Mutating an antibody Fv against a BrnT family toxin

The surface this antibody covers has two main parts: the target's N-terminal segment, which includes a short strand, and one side of a helix bearing acidic, polar and hydrophobic side chains. The target is a BrnT family toxin from Oceanipulchritudo coccoides, and the binder is an Fv made of a VH and a VL chain. However plausible they look, the structures and binding effects described here are computed predictions, and none has been measured.

Target sequence: MPPQFSFDPAKSASNQAKHGIDFEEVQVLWSGRLTKTQLSYPLEPRSMVVGRINQKFWSAIITQRHEEIRIISVRRSRKNEIRTWRQHHESGRDPNH

Starting design: VH: QVQLVQSGAEVKKPGSSVKVSCKASGGSFRKNVFSWVRQAPGQGLEWMGWIYPKLGHANYAQKFQGRVIITADESSNTAYMELNSLKSEDTAVYYCAKRLDLKYVGRDRRPNLVPGIWGQGTMVTVSS VL: DIVLTQTPLSLPVSLGDQASISCRSSQSLLSSAGINYLHWYLQKPGQSPKLLIYKASNRNSGVPDRFSGSGSGTDFTLKISRVEAEDLGVYFCSQTFDIRYITFGAGTKLELK

Computed backbone of the complex, before any changes:
Amino acid sequence: MPPQFSFDPAKSASNQAKHGIDFEEVQVLWSGRLTKTQLSYPLEPRSMVVGRINQKFWSAIITQRHEEIRIISVRRSRKNEIRTWRQHHESGRDPNH
Amino acid sequence: QVQLVQSGAEVKKPGSSVKVSCKASGGSFRKNVFSWVRQAPGQGLEWMGWIYPKLGHANYAQKFQGRVIITADESSNTAYMELNSLKSEDTAVYYCAKRLDLKYVGRDRRPNLVPGIWGQGTMVTVSS
Amino acid sequence: DIVLTQTPLSLPVSLGDQASISCRSSQSLLSSAGINYLHWYLQKPGQSPKLLIYKASNRNSGVPDRFSGSGSGTDFTLKISRVEAEDLGVYFCSQTFDIRYITFGAGTKLELK
């Protein structure tokens, strides 16, 4: 099942102004290889999703309820986040492969 | 009005490549999505992939992964589809299509990918 | 992949008849927002496909009101209340529920008896 997305349109517009991508556009990350990391947030459970769009890496902060993914913010990925993504998808670390 | 004008018909030999162009006019190119769809003679419609020009991101049908390259040139408002290692079964009309322009309604937050405006088609014939 | 099955594959009619074309999806096309991502196209001989109905029941601009779409989830229907000569051709259903793929049904040829 493809994910169901929600977001605040005003936050999406400000994210575009600040980071160059809005929350509709970032959904293309889910068409490719992703790394998902649980974040330690004091107020609510959040996750960070890292993926590549045309040679650029993006990190999306999300929360998930049932089948719905709410997009909270998106920024360019940091170096350690890209490294983790590459280790997961490019290293062949699975010993059974 | 948005128009999509495609490059002309091509005759190709097996093993070669073809690159079809799709020039858009009368609308925003960068923030759109363009699909490529082909139709073999007497057959149905087969989606090949789409591109989001702003992001430079293309997504491909699995059948064509590794053989198709879809690109966009914002300076000329033109999308391209290149199909490599041509076979006779690649003989078809190749269409580009631009997504339908829709505003958000209610809680709908999905990207709109519905092909709305279609180009005239480009016949590609693959024969020896 | 989401598979769309159209029935019938050929639909012979007389002008003035009501016509009904079915599209069944291998999985639900209904989003949590209540939107069905099922669309209908007509391709007349020698022409590009033209969008008739988007999101199950919305007529595209310029489409006559004799065309209507209905259904939800996995079962969808296109109806033509009174077939005219200009309606002849091949009808395709299509889905955009999964952003990774667009798929089409095999088509239904609407033709004169």
């Amino acid at each position: 099942m493809p994910p169901q997305f929600s977001f605040d349109p005003a936050k999406s517009a400000s994210n575009q102004a600040k980071h160059g991508i809005d929350f509709e556009e970032v959904q293309v990350l889910w068409s490719g290889r992703l790394t998902k990391t649980q974040l330690s947030y004091p107020l609510e459970p959040r996750s960070m999703v890292v993926g590549r769009i045309n040679q650029k890496f993006w990190s999306a902060i999300i929360t998930q309820r049932h089948e719905e993914i709410r997009i909270i913010s998106v920024r360019r990925s940091r170096k350690n986040e890209i490294r983790t993504w590459r280790q997961h998808h490019e290293s062949g670390r699975d010993p059974n492969h | 009005q948005v128009q999509l004008v495609q490059s002309g018909a091509e005759v190709k030999k097996p093993g070669s490549s073809v690159k079809v162009s799709c020039k858009a006019s009368g609308g925003s190119f960068r923030k759109n999505v363009f699909s490529w769809v082909r139709q073999a003679p007497g057959q149905g419609l087969e989606w090949m992939g789409w591109i989001y020009p702003k992001l430079g991101h293309a997504n491909y049908a699995q059948k064509f992964q590794g053989r198709v390259i879809i690109t966009a040139d914002e300076s000329s408002n033109t999308a391209y589809m290149e199909l490599n290692s041509l076979k006779s079964e690649d003989t078809a009309v190749y269409y580009c299509a631009k997504r339908l322009d829709l505003k958000y309604v209610g809680r709908d937050r999905r990207p709109n990918l519905v092909p709305g405006i279609w180009g005239q088609g480009t016949m590609v014939t693959v024969s020896s | 992949d989401i598979v769309l099955t159209q029935t019938p594959l050929s639909l012979p009619v007389s002008l003035g008849d009501q016509a009904s074309i079915s599209c069944r999806s291998s999985q639900s096309l209904l989003s949590s927002a209540g939107i069905n991502y099922l669309h209908w196209y007509l391709q007349k001989p020698g022409q590009s496909p033209k969008l008739l109905i988007y999101k199950a029941s919305n007529r595209n601009s310029g489409v006559p009101d004799r065309f209507s779409g209905s259904g939800s989830g996995t079962d969808f229907t296109l109806k033509i209340s009174r077939v005219e000569a200009e309606d002849l051709g091949v009808y395709f259903c299509s889905q955009t529920f999964d952003i990774r793929y667009i798929t089409f049904g095999a088509g239904t040829k609407l033709e004169l008896k």

Numbering runs sequentially along each chain, with no antibody scheme applied. Binder residues carry the label VH or VL, and unlabelled residues belong to the target.

At the start, CDR-H2 lies against Glu25 and Val28 of the helix and the nearby Ile53. CDR-H3 spans the site, reaching both the helix, at Glu24 and Gln27, and the N-terminal segment. VL meets the tip of that segment at Met1, Pro2 and Gln4. Each mutant is built on the best design so far, the incumbent, and compared with it.

1. Tyrosine in place of VH Arg110, in CDR-H3, is predicted to destabilize the complex. The arginine hydrogen-bonds to the backbone of Pro3. The tyrosine gives that up, packing on Pro2 and making a hydrogen bond from its own backbone to Gln27. VL Ser31 gains a hydrogen bond to Gln4, but VH Arg109 loses its bond to the Phe7 backbone and its packing on Phe7 and Pro9. A stiff, bulky ring may be hard to fit here without disturbing that neighbour. The starting design remains the incumbent.

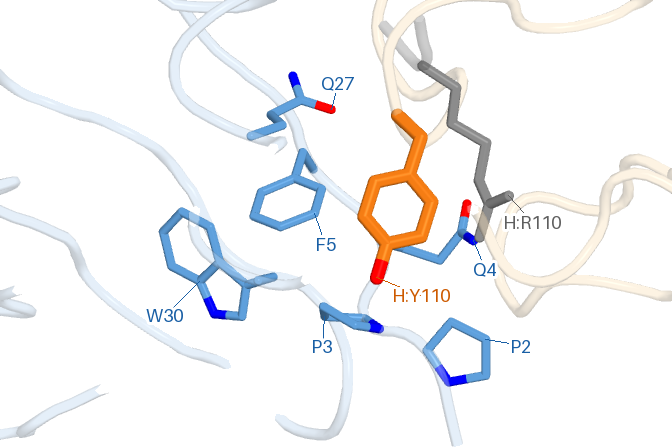
Tyrosine in place of VH Arg110 near Pro2, Pro3 and Gln27, with the old side chain in gray, the new one in orange and target residues in blue. The close-ups each come from a single predicted structure, whose polar contacts are dashed; the description keeps to bonds found in a majority of the models.

2. With glycine in place of VL Ser31, in CDR-L1, predicted affinity is essentially unchanged. Both residues only graze Gln4, so the serine hydroxyl appears to contribute little. The mutation offers no advantage and is not kept.

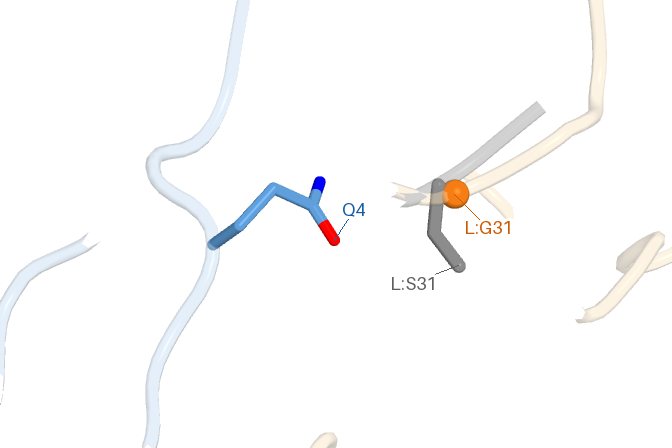
Glycine in place of VL Ser31, beside Gln4.

3. Valine in place of VL Ile99, in CDR-L3, is predicted to be harmless. The isoleucine just brushes Gln27 and Val28, and the shorter valine has no lasting contact with the target. Packing also disappears between VL Ser32 and Gln4, VL Asp98 and Pro2, and VL Arg100 and the target's Ser31. These may be minor contacts, since losing them carries no evident cost. The incumbent stands.

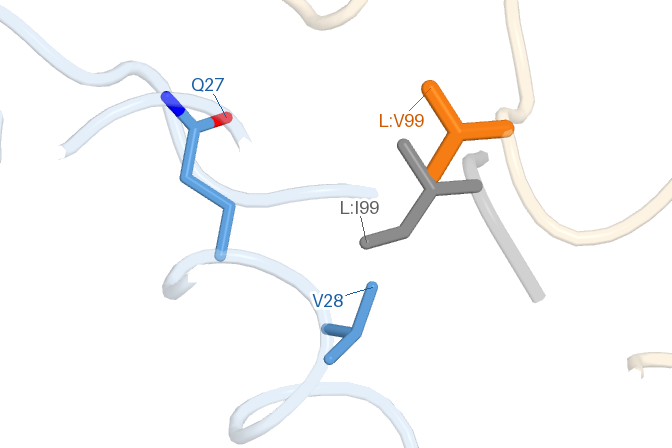
Valine in place of VL Ile99, with Gln27 and Val28.

4. Predicted affinity is higher with glutamine in place of VH Arg110. The arginine's hydrogen bond to the Pro3 backbone gives way to one with the Phe5 backbone, and the glutamine packs on Gln4 and Phe5. Nearby, the backbone of VH Asn112 gains a hydrogen bond to Glu24, while VH Pro111 stops packing on that residue. A slim, flexible amide can donate and accept hydrogen bonds, and it probably suits the edge of this strand better than the longer arginine or the rigid tyrosine. This mutant becomes the incumbent.

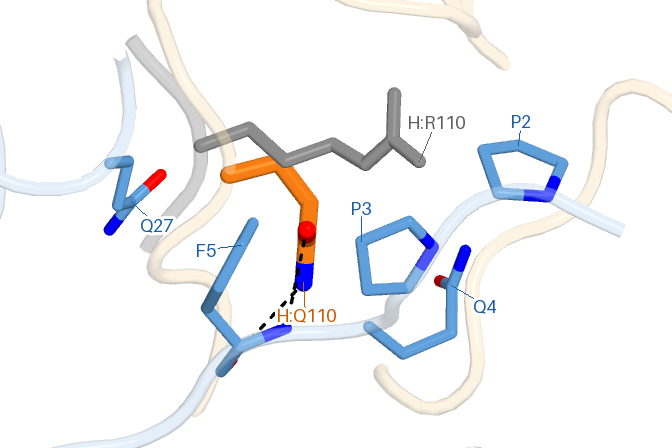
Glutamine in place of VH Arg110, alongside Pro3, Gln4 and Phe5.

5. Lysine in place of VH Arg109, in CDR-H3, is predicted to be harmful. Lysine preserves the positive charge, the packing on Ser6, Phe7 and Pro9, and the backbone hydrogen bond to Gln27, but it lacks the arginine's bond to the Phe7 backbone. VH Gln110 also loses its packing on Gln4 and its bond to Phe5, while VH Tyr52 gains a hydrogen bond to Glu24. Charge alone seems insufficient: arginine's flat guanidinium group, with its several donors, may hold this part of the loop against the target in a way a single amine cannot. The arginine stays.

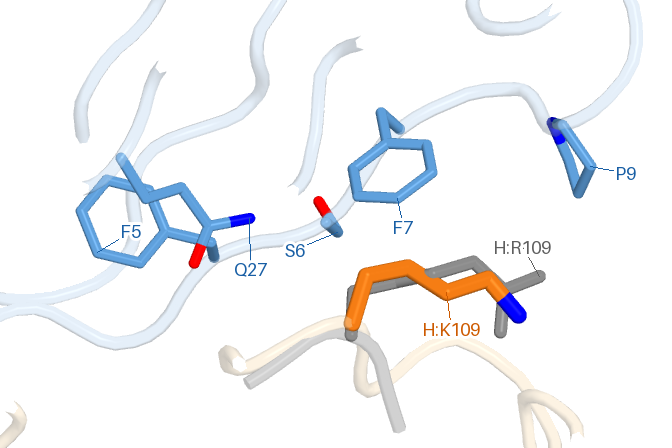
Lysine in place of VH Arg109, with Ser6, Phe7, Pro9 and Gln27.

6. Glutamine in place of VH Gly56, in CDR-H2, is predicted to be neutral. The glycine scarcely reaches Asn54, whereas the glutamine packs against it. There is room for a side chain, but contact with this polar loop residue apparently adds little, and the incumbent is unchanged.

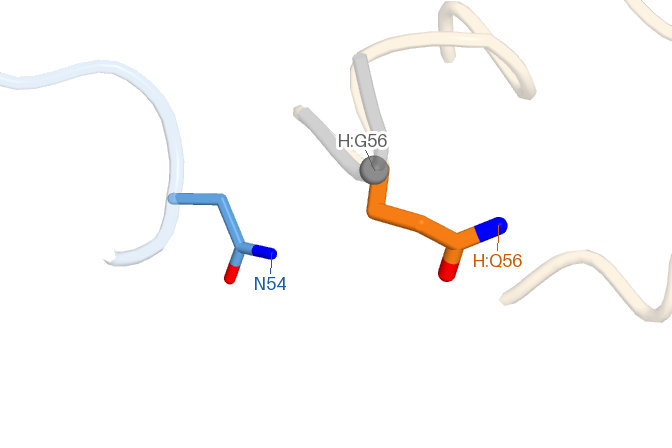
Glutamine in place of VH Gly56, next to Asn54.

7. Phenylalanine in place of VL Ala33, in CDR-L1, is predicted to stabilize the complex. The alanine makes no consistent contact, while the ring packs along the strand on Gln4, Phe5 and Ser6. CDR-H3 gains too: VH Arg109 forms a backbone-to-backbone hydrogen bond with Phe5, VH Gln110 bonds to the Pro3 backbone, and VH Pro111 packs on Glu24 again. The ring likely covers surface that alanine cannot reach and may steady the strand against CDR-H3. The new incumbent carries both VH Gln110 and VL Phe33.

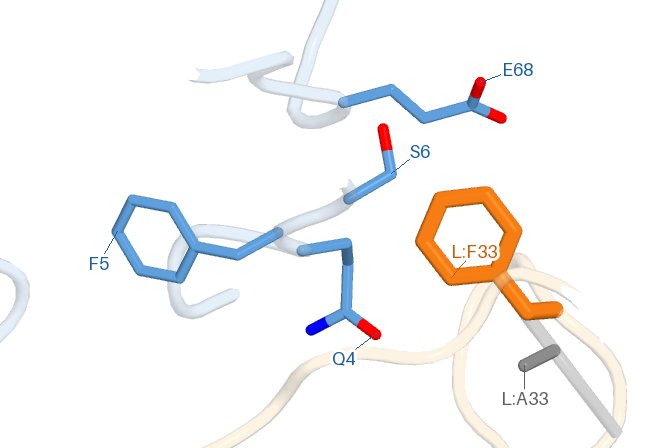
Phenylalanine in place of VL Ala33, with Gln4, Phe5, Ser6 and Glu68.

8. With phenylalanine in place of VH Leu55, in CDR-H2, predicted affinity is lower. The leucine packs on Ile21, Glu25, Val28 and Ile53, a largely hydrophobic patch. The phenylalanine retains the others but loses Val28. A new hydrogen bond from its backbone to Asn54 and new packing of VL Ile99 on Trp30 do not compensate. The flat ring probably matches this patch less well than a branched aliphatic chain does, and the leucine is retained.

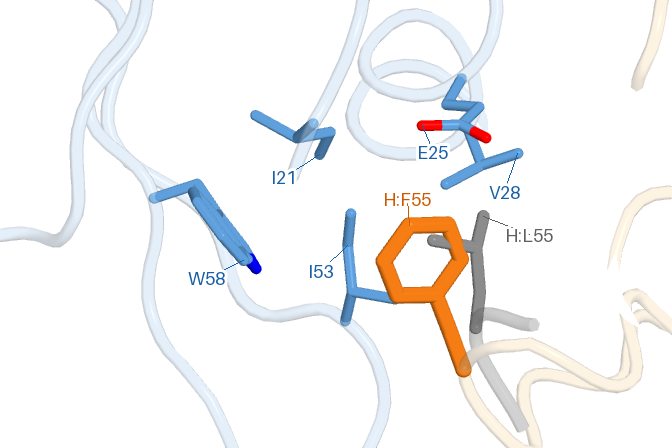
Phenylalanine in place of VH Leu55, among Ile21, Glu25, Val28 and Ile53.

9. Aspartate in place of VH Val105, in CDR-H3, is predicted to destabilize the complex severely. Neither side chain stays in touch with the target, so direct contacts do not explain the result. The losses lie elsewhere: the salt bridge from VH Arg99 to Glu24, the packing of VH Tyr104 on Phe7, and a hydrogen bond from VH Lys54 to the Gly20 backbone. One possibility is that the valine supports the loop's shape, which a charged replacement upsets. The mutant is discarded.

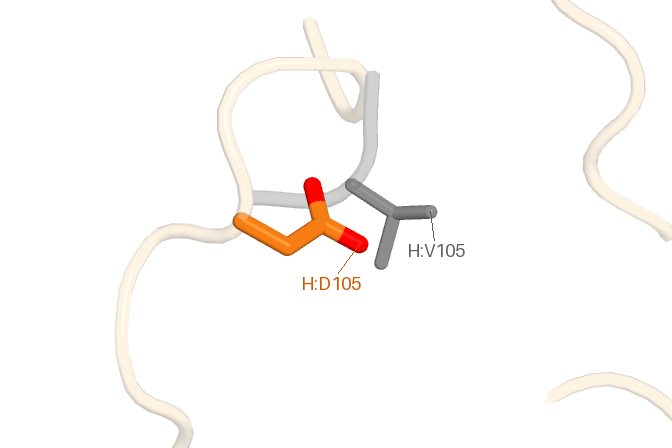
Aspartate in place of VH Val105, with the old binder laid onto the new pose and no target residue near enough to be drawn.

10. Predicted affinity is much lower with threonine in place of VH Asp108, also in CDR-H3. Either residue makes only glancing contact with Phe5. However, VH Arg109 loses its bond to the Phe7 backbone and its packing on Pro9, and VH Gln110 loses its bond to the Phe5 backbone. The aspartate may organize this arginine-rich loop through its charge or its backbone preferences, a job the neutral, β-branched threonine would do poorly. The incumbent keeps its aspartate.

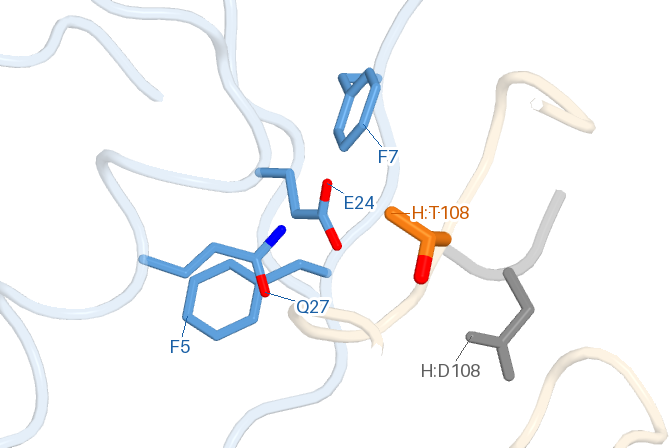
Threonine in place of VH Asp108, with Phe5, Phe7, Glu24 and Gln27.

11. Isoleucine in place of VL Phe97, in CDR-L3, leaves predicted affinity about where it was. The phenylalanine packs on Met1 and Pro2, the isoleucine only on Pro2, and VH Pro111 loses its packing on Glu24. Chain ends are often mobile, which may be why covering Met1 matters little. The mutation is not carried forward.

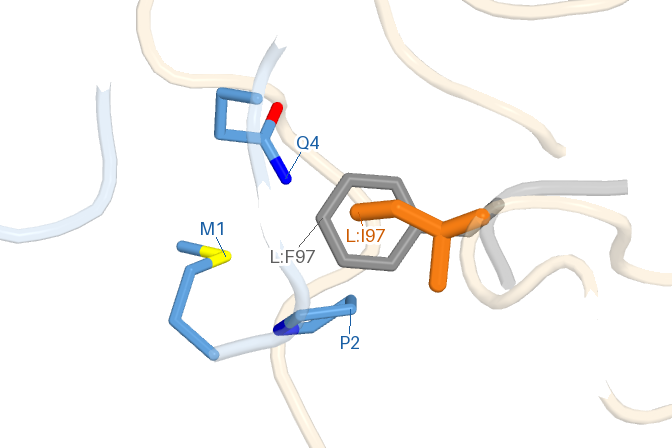
Isoleucine in place of VL Phe97, near Met1, Pro2 and Gln4.

12. Valine in place of VH Leu55 is predicted to be harmful. One carbon shorter, it still packs on Glu25 and Ile53 but no longer on Ile21 or Val28. VH Tyr52 also comes off Val28, and VH Pro111 off Glu24. Hydrophobic character is apparently not enough without the reach to fill the patch, so the incumbent holds.

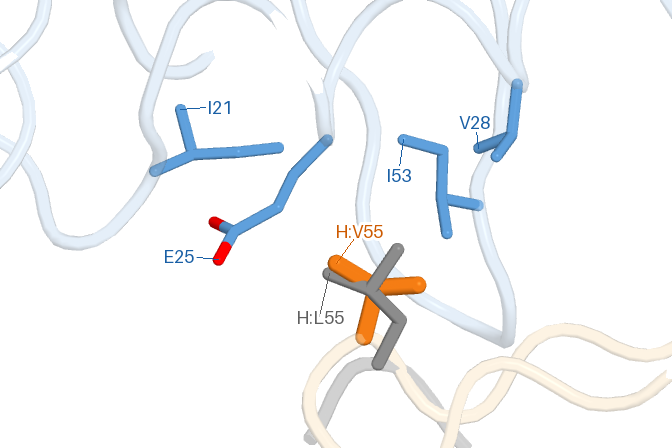
Valine in place of VH Leu55, with Ile21, Glu25, Val28 and Ile53.

13. Alanine in place of VH Leu55 is predicted to destabilize the complex. Of the leucine's partners, only Glu25 remains. The surrounding contacts rearrange: VH Tyr52 leaves Val28 to pack on and hydrogen-bond with Glu24, and VH Lys54 trades its bonds to Gln16 and the Gly20 backbone for a salt bridge with Asp22. These polar gains seem unable to replace the hydrophobic packing. Phenylalanine, valine and alanine all miss Val28, which suggests that leucine's particular size and shape matter, and it stays.

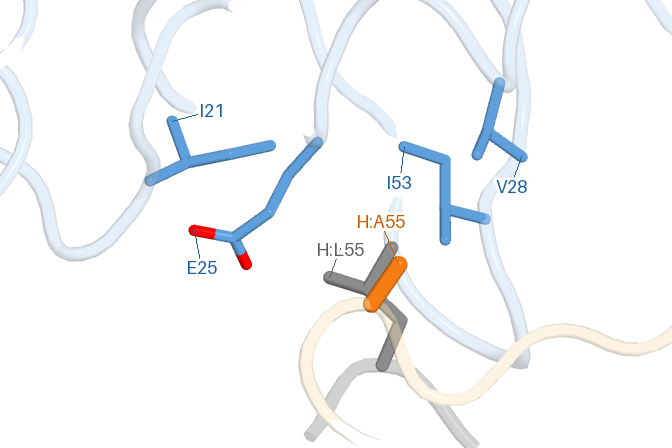
Alanine in place of VH Leu55, facing Ile21, Glu25, Val28 and Ile53.

14. Aspartate in place of VL Ser32, in CDR-L1, lowers predicted affinity. Both residues pack on Gln4 and hydrogen-bond to it through their backbone, but only the serine also packs on Glu68. VH Pro111 loses its contact with Glu24 as well. Repulsion is a reasonable explanation, since the new carboxylate sits near Glu67 and Glu68. The serine is kept.

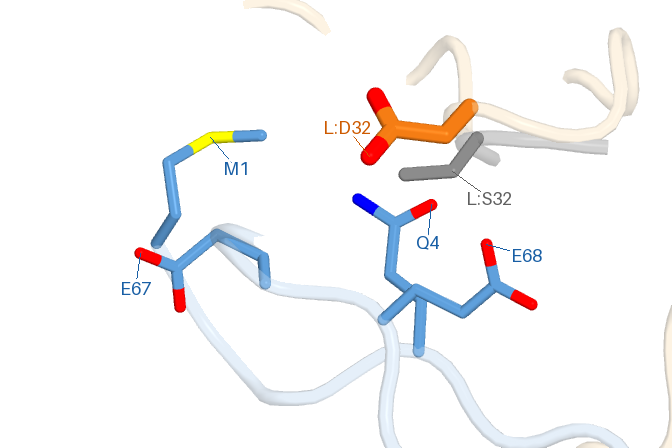
Aspartate in place of VL Ser32, with Gln4, Glu67 and Glu68.

15. Leucine in place of VH Pro111, in CDR-H3, is predicted to be helpful. It keeps the proline's packing on Glu24 and Gln27 and adds a backbone hydrogen bond to Gln27. Proline has no backbone NH and restricts the chain, so leucine may supply a missing donor or let the loop settle against the helix. VH Tyr52 gains a hydrogen bond to Glu25 but leaves Val28, VH Arg109 leaves Pro9, and VH Gln110 loses its bond to the Pro3 backbone. This mutant becomes the incumbent.

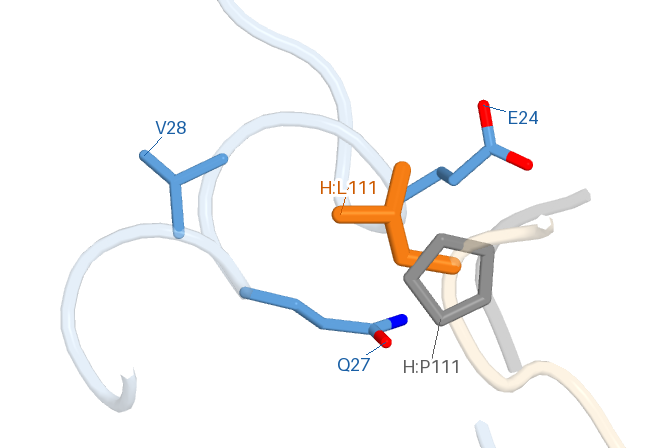
Leucine in place of VH Pro111, beside Glu24, Gln27 and Val28.

The best design overall combines glutamine in place of VH Arg110, phenylalanine in place of VL Ala33 and leucine in place of VH Pro111. Its predicted affinity is far higher than that of the start, and its interface is modelled with confidence.

Final design: VH: QVQLVQSGAEVKKPGSSVKVSCKASGGSFRKNVFSWVRQAPGQGLEWMGWIYPKLGHANYAQKFQGRVIITADESSNTAYMELNSLKSEDTAVYYCAKRLDLKYVGRDRQLNLVPGIWGQGTMVTVSS VL: DIVLTQTPLSLPVSLGDQASISCRSSQSLLSSFGINYLHWYLQKPGQSPKLLIYKASNRNSGVPDRFSGSGSGTDFTLKISRVEAEDLGVYFCSQTFDIRYITFGAGTKLELK

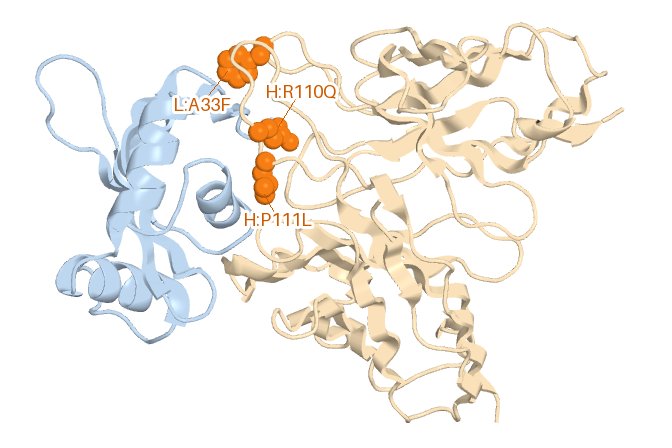
The whole final complex, with the target in pale blue, the binder in pale orange and the side chains that differ from the start as orange spheres.

For this target, the predictions favor a binder that holds the N-terminal strand and the helix together. Along the strand, they favor an aromatic ring at VL 33 over Gln4, Phe5 and Ser6, arginine at VH 109 against Phe5, Ser6 and Phe7, and a small neutral residue at VL 32 bonding to Gln4. Glutamine is preferred at VH 110, although it keeps no steady target contact in the final model, so its role there is uncertain.

On the helix, the predictions favor leucine at VH 111 against Glu24 and Gln27, and leucine at VH 55 against Glu25, Val28 and Ile53, with VH Trp50 and VH His57 also covering Val28. Basic side chains meet the acidic residues in the final model: VH Arg99 pairs with Glu24, VH Lys54 with Glu25, and VH Lys31 with Asp22 and Glu25. These positions are not mutated, so their individual worth is untested.

The predictions argue against tyrosine at VH 110, lysine at VH 109, a larger or smaller side chain at VH 55, and a negative charge at VL 32. VL 31, VL 97, VL 99 and VH 56 tolerate the substitutions tried, without benefit. The largest predicted penalties come from replacing VH Val105 and VH Asp108, which have little or no contact with the target, so residues that may shape CDR-H3 deserve as much care as those in the interface itself.